Biochemist: The target is a bacterial acylphosphatase.

Target sequence: MEKTAFKALVSGMVQGVGYRYYAAREASTFQITGYVKNLPDGRVEVFAEGSREDLDQFLEKLRRGPRFGFVEHVEVEWLDYEARFKKFSIEAGY

Starting binder sequence: IQEIIERFNMDGEDISELYDQLEMIMAGELESVKNVVKQLEGMKPKSEEERAFRKELLEFHKALIAYAESQ

Modelled complex:
């Protein structure tokens, strides 16, 4: 199974709505490592490593977001897999 | 909590998200939820759909804040 990674920048009403916790819960249903954190500009940053199949499904969840938030845009950069993380973690904000 | 679940017709996925938000608040991020209310109050909806959506989000987050402050 081919391993890869992405970094996603999520815009919208995504801070203060439980987005980071939503992302971590969704990531736990796949074999994914990485992190999610709030950025000072109001966006959420997600880094994820895993199989392309798992990452594509995870990305669909990130575009949906939690019910009581609102995702306007997800900018995605695909990256080489480097096995940088052993788990998926919520990072404290900025 | 049960009042919010019933008021907003929450199912299992929604309930998981509610508890995630409560975890966030208990971790000291109540001000972030209050900022969401301020953002929503400042919105100018351009359609009936946007107005209904804004109203639901505003009511939900206000109810969440009220619950958190009553604890």
């Amino acid at each position: 199974m081919e391993k890869t990674a992405f970094k996603a920048l999520v815009s919208g009403m995504v801070q203060g709505v439980g987005y980071r916790y939503y992302a971590a819960r969704e990531a736990s249903t796949f074999q994914i490592t990485g992190y999610v954190k709030n950025l000072p500009d109001g966006r959420v940053e997600v880094f994820a490593e895993g199989s392309r199949e798992d990452l594509d499904q995870f990305l669909e969840k990130l575009r949906r977001g939690p019910r009581f938030g609102f995702v306007e845009h997800v900018e995605v950069e695909w990256l080489d897999y480097e096995a940088r993380f052993k788990k998926f973690s919520i990072e404290a904000g900025y | 909590i049960q009042e919010i679940i019933e008021r907003f017709n929450m199912d299992g996925e929604d309930i998981s998200e509610l508890y995630d938000q409560l975890e966030m608040i208990m971790a000291g991020e109540l001000e972030s939820v209050k900022n969401v209310v301020k953002q929503l109050e400042g919105m100018k909806p351009k359609s009936e759909e946007e107005r209904a959506f804004r109203k639901e989000l505003l009511e939900f987050h206000k109810a969440l804040i009220a619950y958190a402050e009553s604890q």

The structures and binding outcomes here are all computed predictions, with no measurements behind them.

In the first trial, what does M24L/A27I do to the binder?

Structural biologist: It is predicted to weaken binding greatly. In binder helix 2, M24 lies against target G16 and Y21, whereas leucine reaches only Y21. Position 27 just grazes Y21 with either side chain. Methionine's flexible reach may matter, but the replacements are not tested separately. The starting sequence remains the working design.

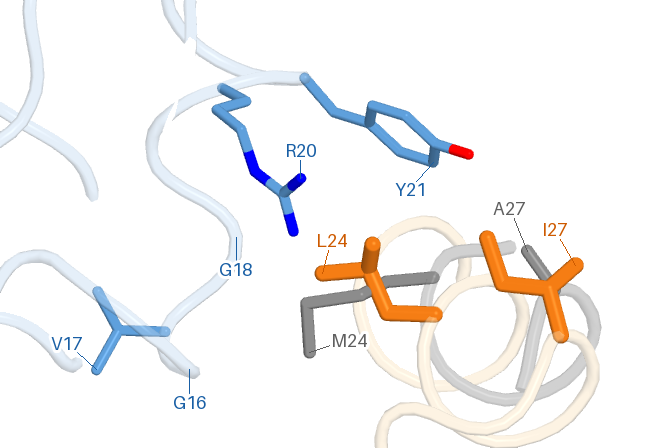
M24L/A27I near target G16 and Y21, with old side chains gray, new ones orange and target residues blue. Dashes in these pictures mark polar contacts in a single prediction; the description keeps to bonds found in a majority of the models.

Biochemist: What about E17Q, also in helix 2?

Structural biologist: Predicted binding strengthens, and E17Q enters the working design. Both side chains rest against target Y22 and P66 and hydrogen-bond to the R67 backbone, so those contacts don't explain the gain. A neutral amide may be easier to bury there than a carboxylate. Binder E13 also gains a salt bridge to target R25, though it approaches the like-charged target E26.

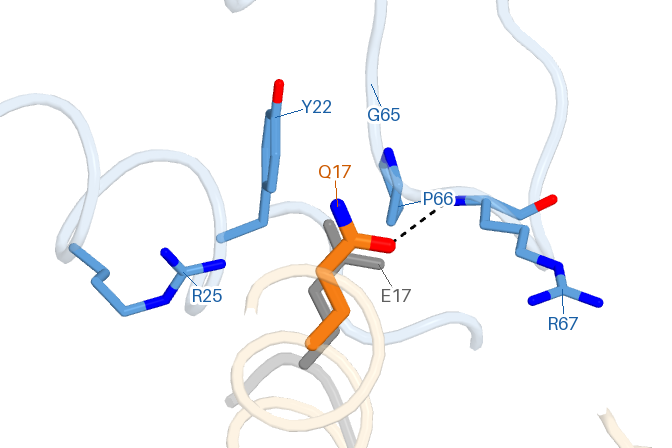
E17Q beside target Y22, P66 and R67.

Biochemist: How does E13D/D20W fare?

Structural biologist: Binding is predicted to be much weaker. Binder E13 and D20, both in helix 2, each form a salt bridge with target R25. The shorter D13 still touches R25 but loses the charge pairing, while W20 spreads across target G18, R20, Y21 and I90. The added surface apparently cannot make up for the lost salt bridges and shifted neighboring contacts.

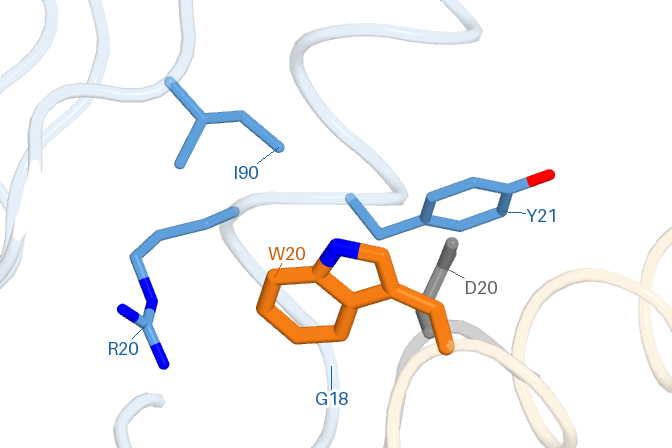
D20W with target G18, R20, Y21 and I90, the old binder superimposed on the new pose.

Biochemist: And L57K/H61N, in helix 4?

Structural biologist: That pair sharply weakens predicted binding. Binder L57 and H61 both press against target F68, and H61 hydrogen-bonds to its backbone. K57 keeps contact with F68 and adds a bond to the target R67 backbone, but N61 hardly reaches F68. Placing a charge beside the aromatic ring could be costly, as could losing histidine's hold.

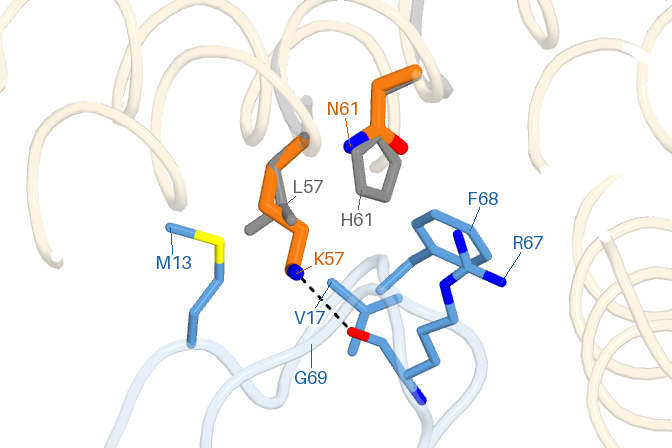
L57K/H61N around target V17, R67 and F68.

Biochemist: Q21N shortens a helix 2 side chain by one carbon. What follows?

Structural biologist: It is predicted to strengthen binding, so the working design now carries E17Q/Q21N. Binder Q21 simply leans on target V17, whereas N21 hydrogen-bonds to that residue's backbone. The shorter side chain seems to put its amide at a suitable distance from this target loop.

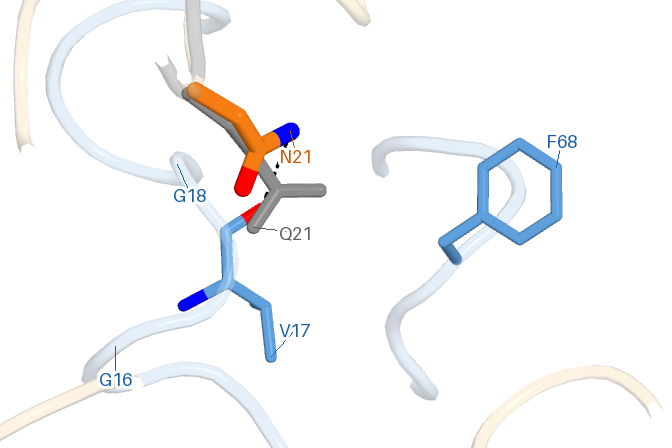
Q21N next to target G16, V17 and G18.

Biochemist: What happens with D20P/F53M?

Structural biologist: Modelled binding weakens severely. In the working design, D20 touches target Y21 and Y22 and pairs with R25, while binder F53 in helix 4 meets target F70. The variant cannot be placed reliably, so its contacts are unknown. Proline removes the charge and could distort helix 2, but this trial cannot assign the blame.

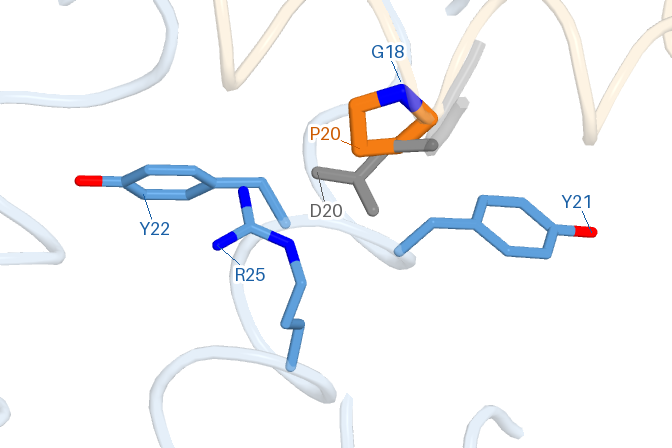
D20P near target Y21, Y22 and R25, the variant overlaid on the earlier design's pose.

Biochemist: What is the prediction for I1P/Y19K?

Structural biologist: Binding is expected to strengthen, and both replacements join the working design. Neither position 1, at the binder's N-terminus, nor position 19, in helix 2, touches the target consistently before or after. The contacts offer no explanation. An effect on the binder's own fold or surface is possible, from either replacement or both.

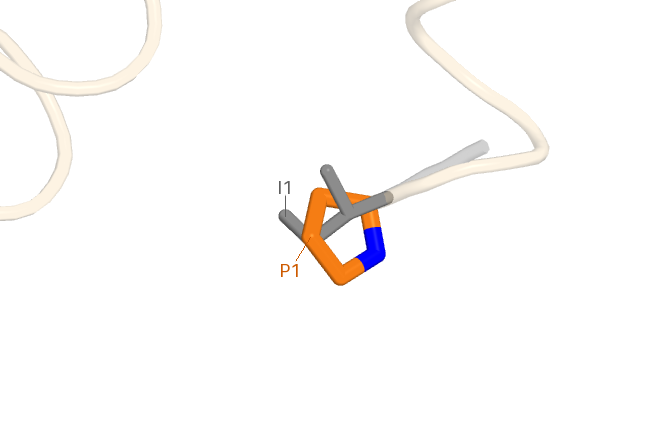
I1P, with no target residue near enough to show.

Biochemist: How about H61I alone?

Structural biologist: It is predicted to weaken binding drastically. Binder H61 sits against target V17 and hydrogen-bonds to the backbone of target F68. Isoleucine's side chain cannot make that bond, which is a plausible cause, although there is no dependable model of the variant complex to inspect.

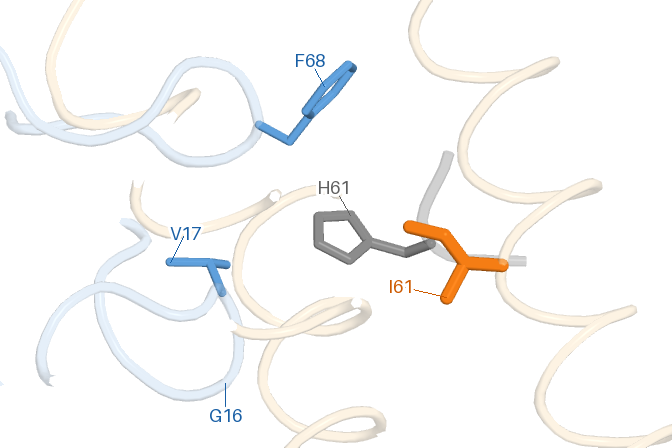
H61I by target G16, V17 and F68, the variant superimposed on the earlier design's pose.

Biochemist: What does F8L/E29Q do?

Structural biologist: Computed binding becomes far weaker. F8, in binder helix 1, contacts target F68 and bonds through its own backbone to target R67. E29, in binder helix 3, forms a salt bridge with target R20. The variant's position on the target is uncertain. It gives up both an aromatic ring and a charge, and either loss might matter.

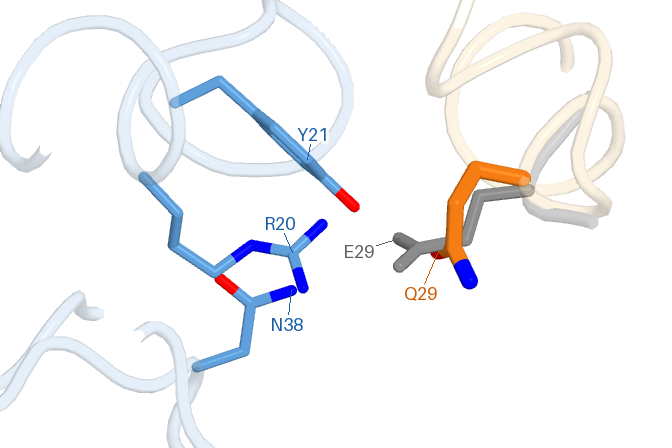
E29Q near target R20, Y21 and N38, the variant placed on the earlier design's pose.

Biochemist: And the pair E23L/F53M?

Structural biologist: Predicted binding is about the same, and neither replacement is kept. Binder L23 touches target Y21 as glutamate does, and binder M53 takes over phenylalanine's contact with target F70. Both sites appear to tolerate some change. That points toward proline as the trouble in D20P/F53M, without proving it.

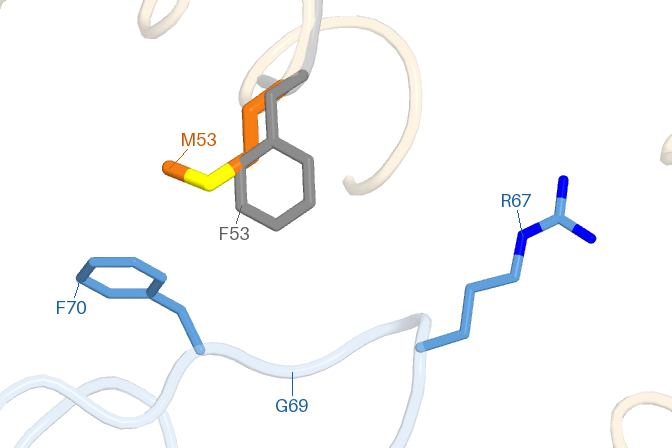
F53M alongside target R67, G69 and F70.

Biochemist: What comes of Q17S?

Structural biologist: A large weakening of binding is predicted. Serine keeps the hydrogen bond to the target R67 backbone and touches F68, but loses glutamine's contacts with target Y22 and P66. Binder F8 also lets go of target R67 and F68, and binder E13 loses its salt bridge. The hydrogen bond alone seems insufficient without a side chain long enough to fill the site.

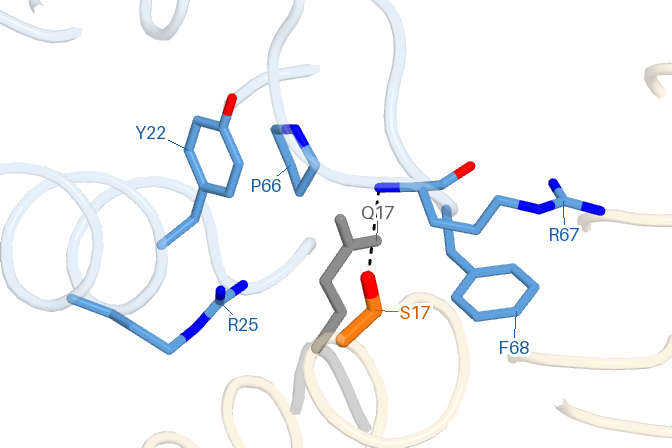
Q17S among target Y22, P66, R67 and F68.

Biochemist: S16E adds an acid to helix 2. What is the result?

Structural biologist: Modelled binding is essentially unchanged, so the working design keeps S16. Serine and glutamate both lie against target R25. No new salt bridge appears, perhaps because binder E13 and D20 already engage that arginine.

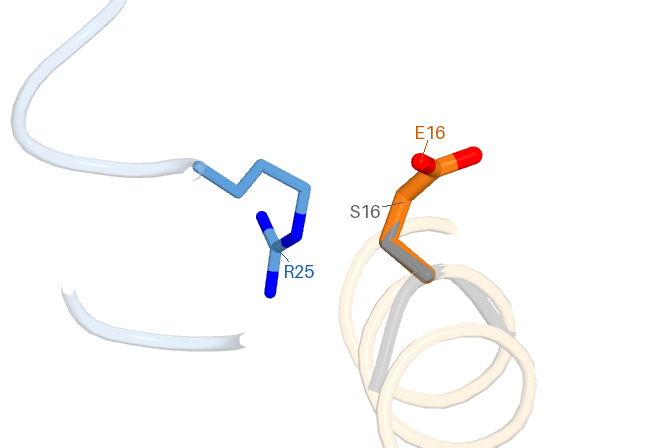
S16E beside target R25.

Biochemist: How does D20A/N21Y compare with the working design?

Structural biologist: It is expected to weaken binding substantially. Binder A20 loses the salt bridge to target R25 and only brushes target Y21. The binder's new tyrosine touches target V17, but its hydrogen bond goes to the backbone of G16 instead of V17. Binder E13 also loses its pairing with R25, and binder E23 its contact with target Y21. Lost charge pairing and added bulk may both contribute.

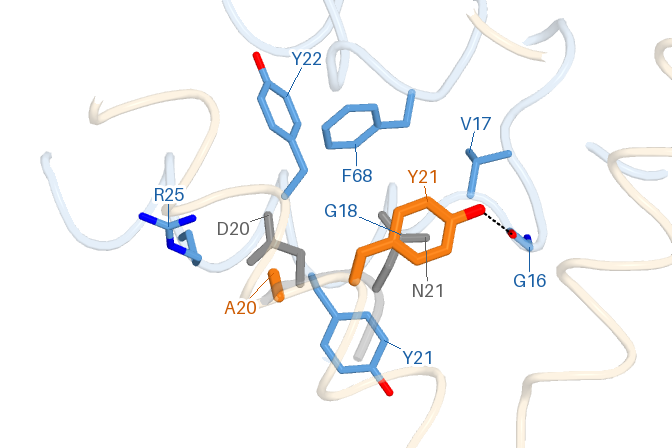
D20A/N21Y with target G16, V17, Y21 and R25.

Biochemist: What about H61L?

Structural biologist: Predicted binding weakens greatly. Leucine preserves the contact with target V17 but lacks histidine's hydrogen bond to the F68 backbone. Other contacts rearrange, and binder N21 loses its bond to the V17 backbone. Together with H61I, this suggests that hydrophobic bulk is not enough here. Polarity alone may not suffice either, since asparagine scarcely reaches F68 in L57K/H61N.

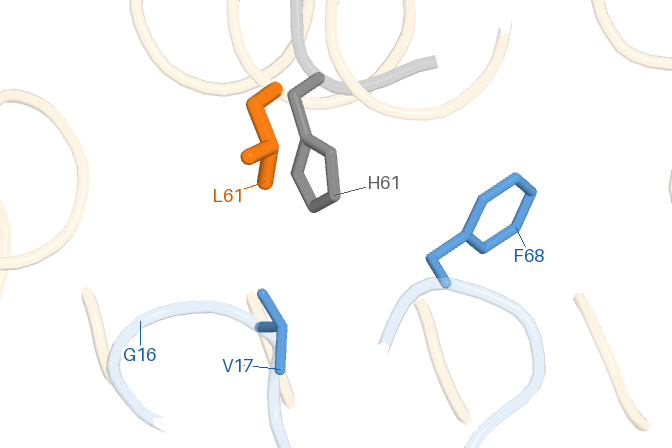
H61L near target G16, V17 and F68.

Biochemist: Where does Q17E/G42S leave things?

Structural biologist: It weakens binding in the prediction. Binder E17 keeps glutamine's contacts with target Y22, P66 and R67, and position 42, in binder helix 3, has no lasting target contact either way. The contacts leave the loss unexplained. It mirrors the gain from E17Q and fits a preference for a neutral side chain, though G42S may play a part.

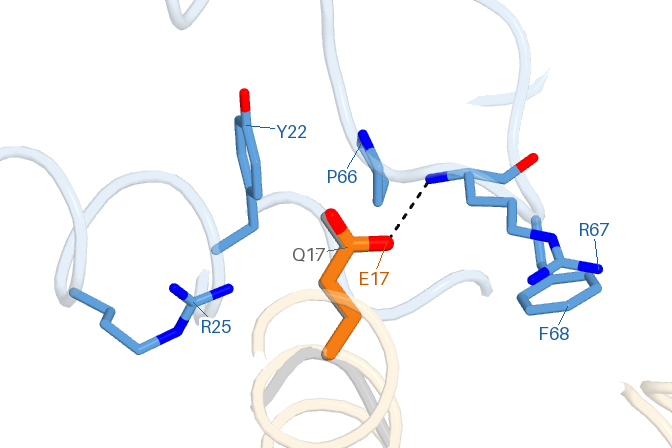
Q17E beside target Y22, P66 and R67.

Biochemist: What is the effect of S16Q?

Structural biologist: Predicted binding holds about level, and the replacement is not carried forward. Glutamine rests against target R25, as serine does. With glutamate behaving similarly, binder position 16 seems fairly indifferent to length and charge among these polar residues.

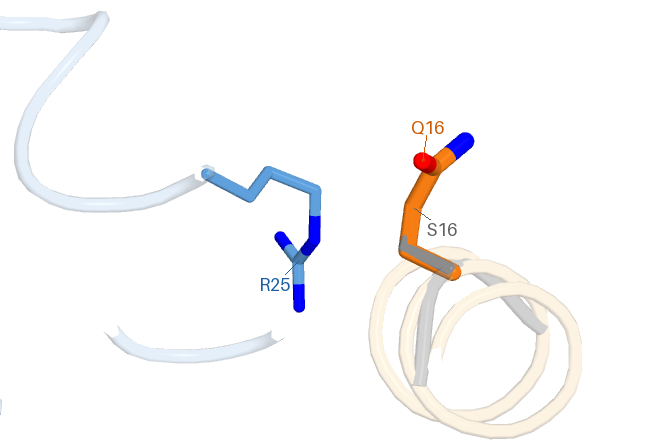
S16Q next to target R25.

Biochemist: And Q17W?

Structural biologist: Tryptophan is predicted to weaken binding by a wide margin. It retains contact with target Y22 and P66 and adds G18 and F68, but its hydrogen bond goes to the backbone of G18 rather than R67. Meanwhile, binder M10, D14 and S16 lose their close packing with target F68, R67 and R25, respectively. The large ring probably makes room for itself at its neighbors' expense.

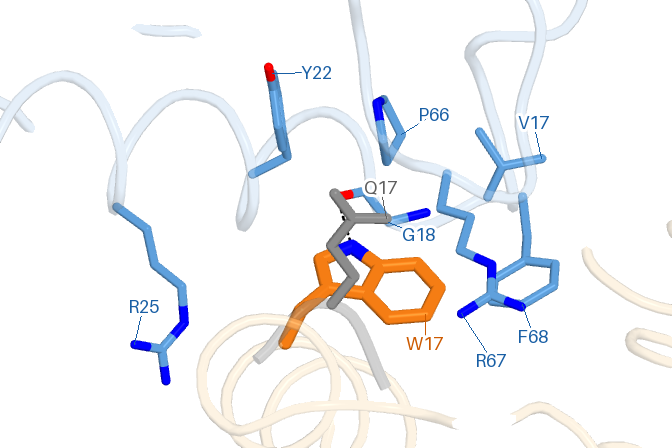
Q17W among target G18, Y22, P66 and F68.

Biochemist: How does E13W/V36F turn out?

Structural biologist: Binding is computed to be far weaker. Binder E13 pairs with target R25, and V36, in binder helix 3, fits against target G16 and V17. No trustworthy arrangement emerges for the variant. Tryptophan cannot keep the salt bridge, and phenylalanine may crowd the target loop, but their effects cannot be separated.

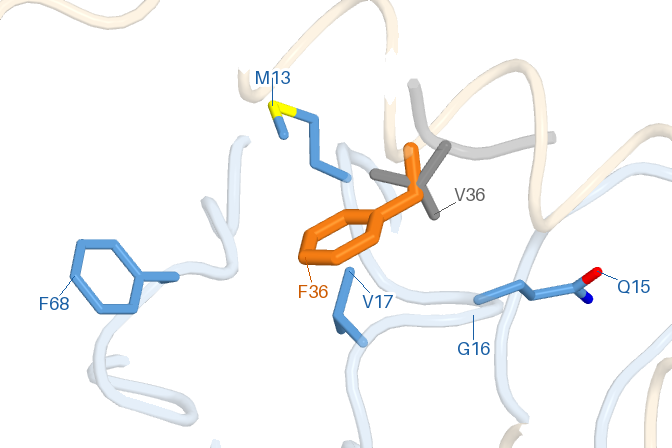
V36F near target M13, G16 and V17, the variant overlaid on the earlier design's pose.

Biochemist: Which design is best overall?

Structural biologist: The one carrying I1P/E17Q/Y19K/Q21N. Together these replacements are predicted to strengthen binding greatly over the start, and the interface is modelled with confidence.

Final binder sequence: PQEIIERFNMDGEDISQLKDNLEMIMAGELESVKNVVKQLEGMKPKSEEERAFRKELLEFHKALIAYAESQ

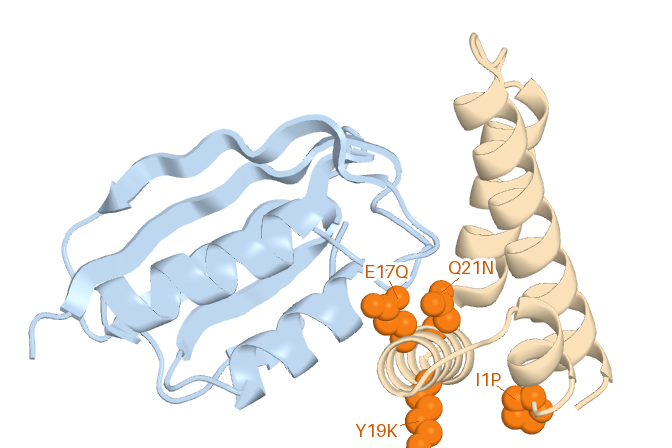
The whole final complex, with the target pale blue, the binder pale orange and the side chains of I1P/E17Q/Y19K/Q21N as orange spheres.

Biochemist: So what does this target want from a binder?

Structural biologist: The predictions favor well-sized polar side chains that hydrogen-bond to the backbone of the target's loops. Binder Q17 reaches target R67 while fitting against Y22 and P66, binder N21 reaches target V17, and binder H61 reaches target F68. Single replacements support each of these choices.

Around them, the modelled interface surrounds target F68 with binder F8, M10, L57 and F60, all hydrophobic, and sets binder M24 and V36 against the target loop around G16. Binder acids meet the target's arginines: E13 and D20 pair with R25, D14 and E56 with R67, and E29 with R20. Their individual importance is less certain, because these residues change only in paired replacements or not at all.

The predictions argue against a tiny, bulky or acidic residue at binder position 17 and an aliphatic one at 61. More tentatively, they discourage removing D20 or adding bulk at 21 or 36. Positions 16, 23 and 53 look more forgiving, though none of the replacements tried there brings a predicted gain.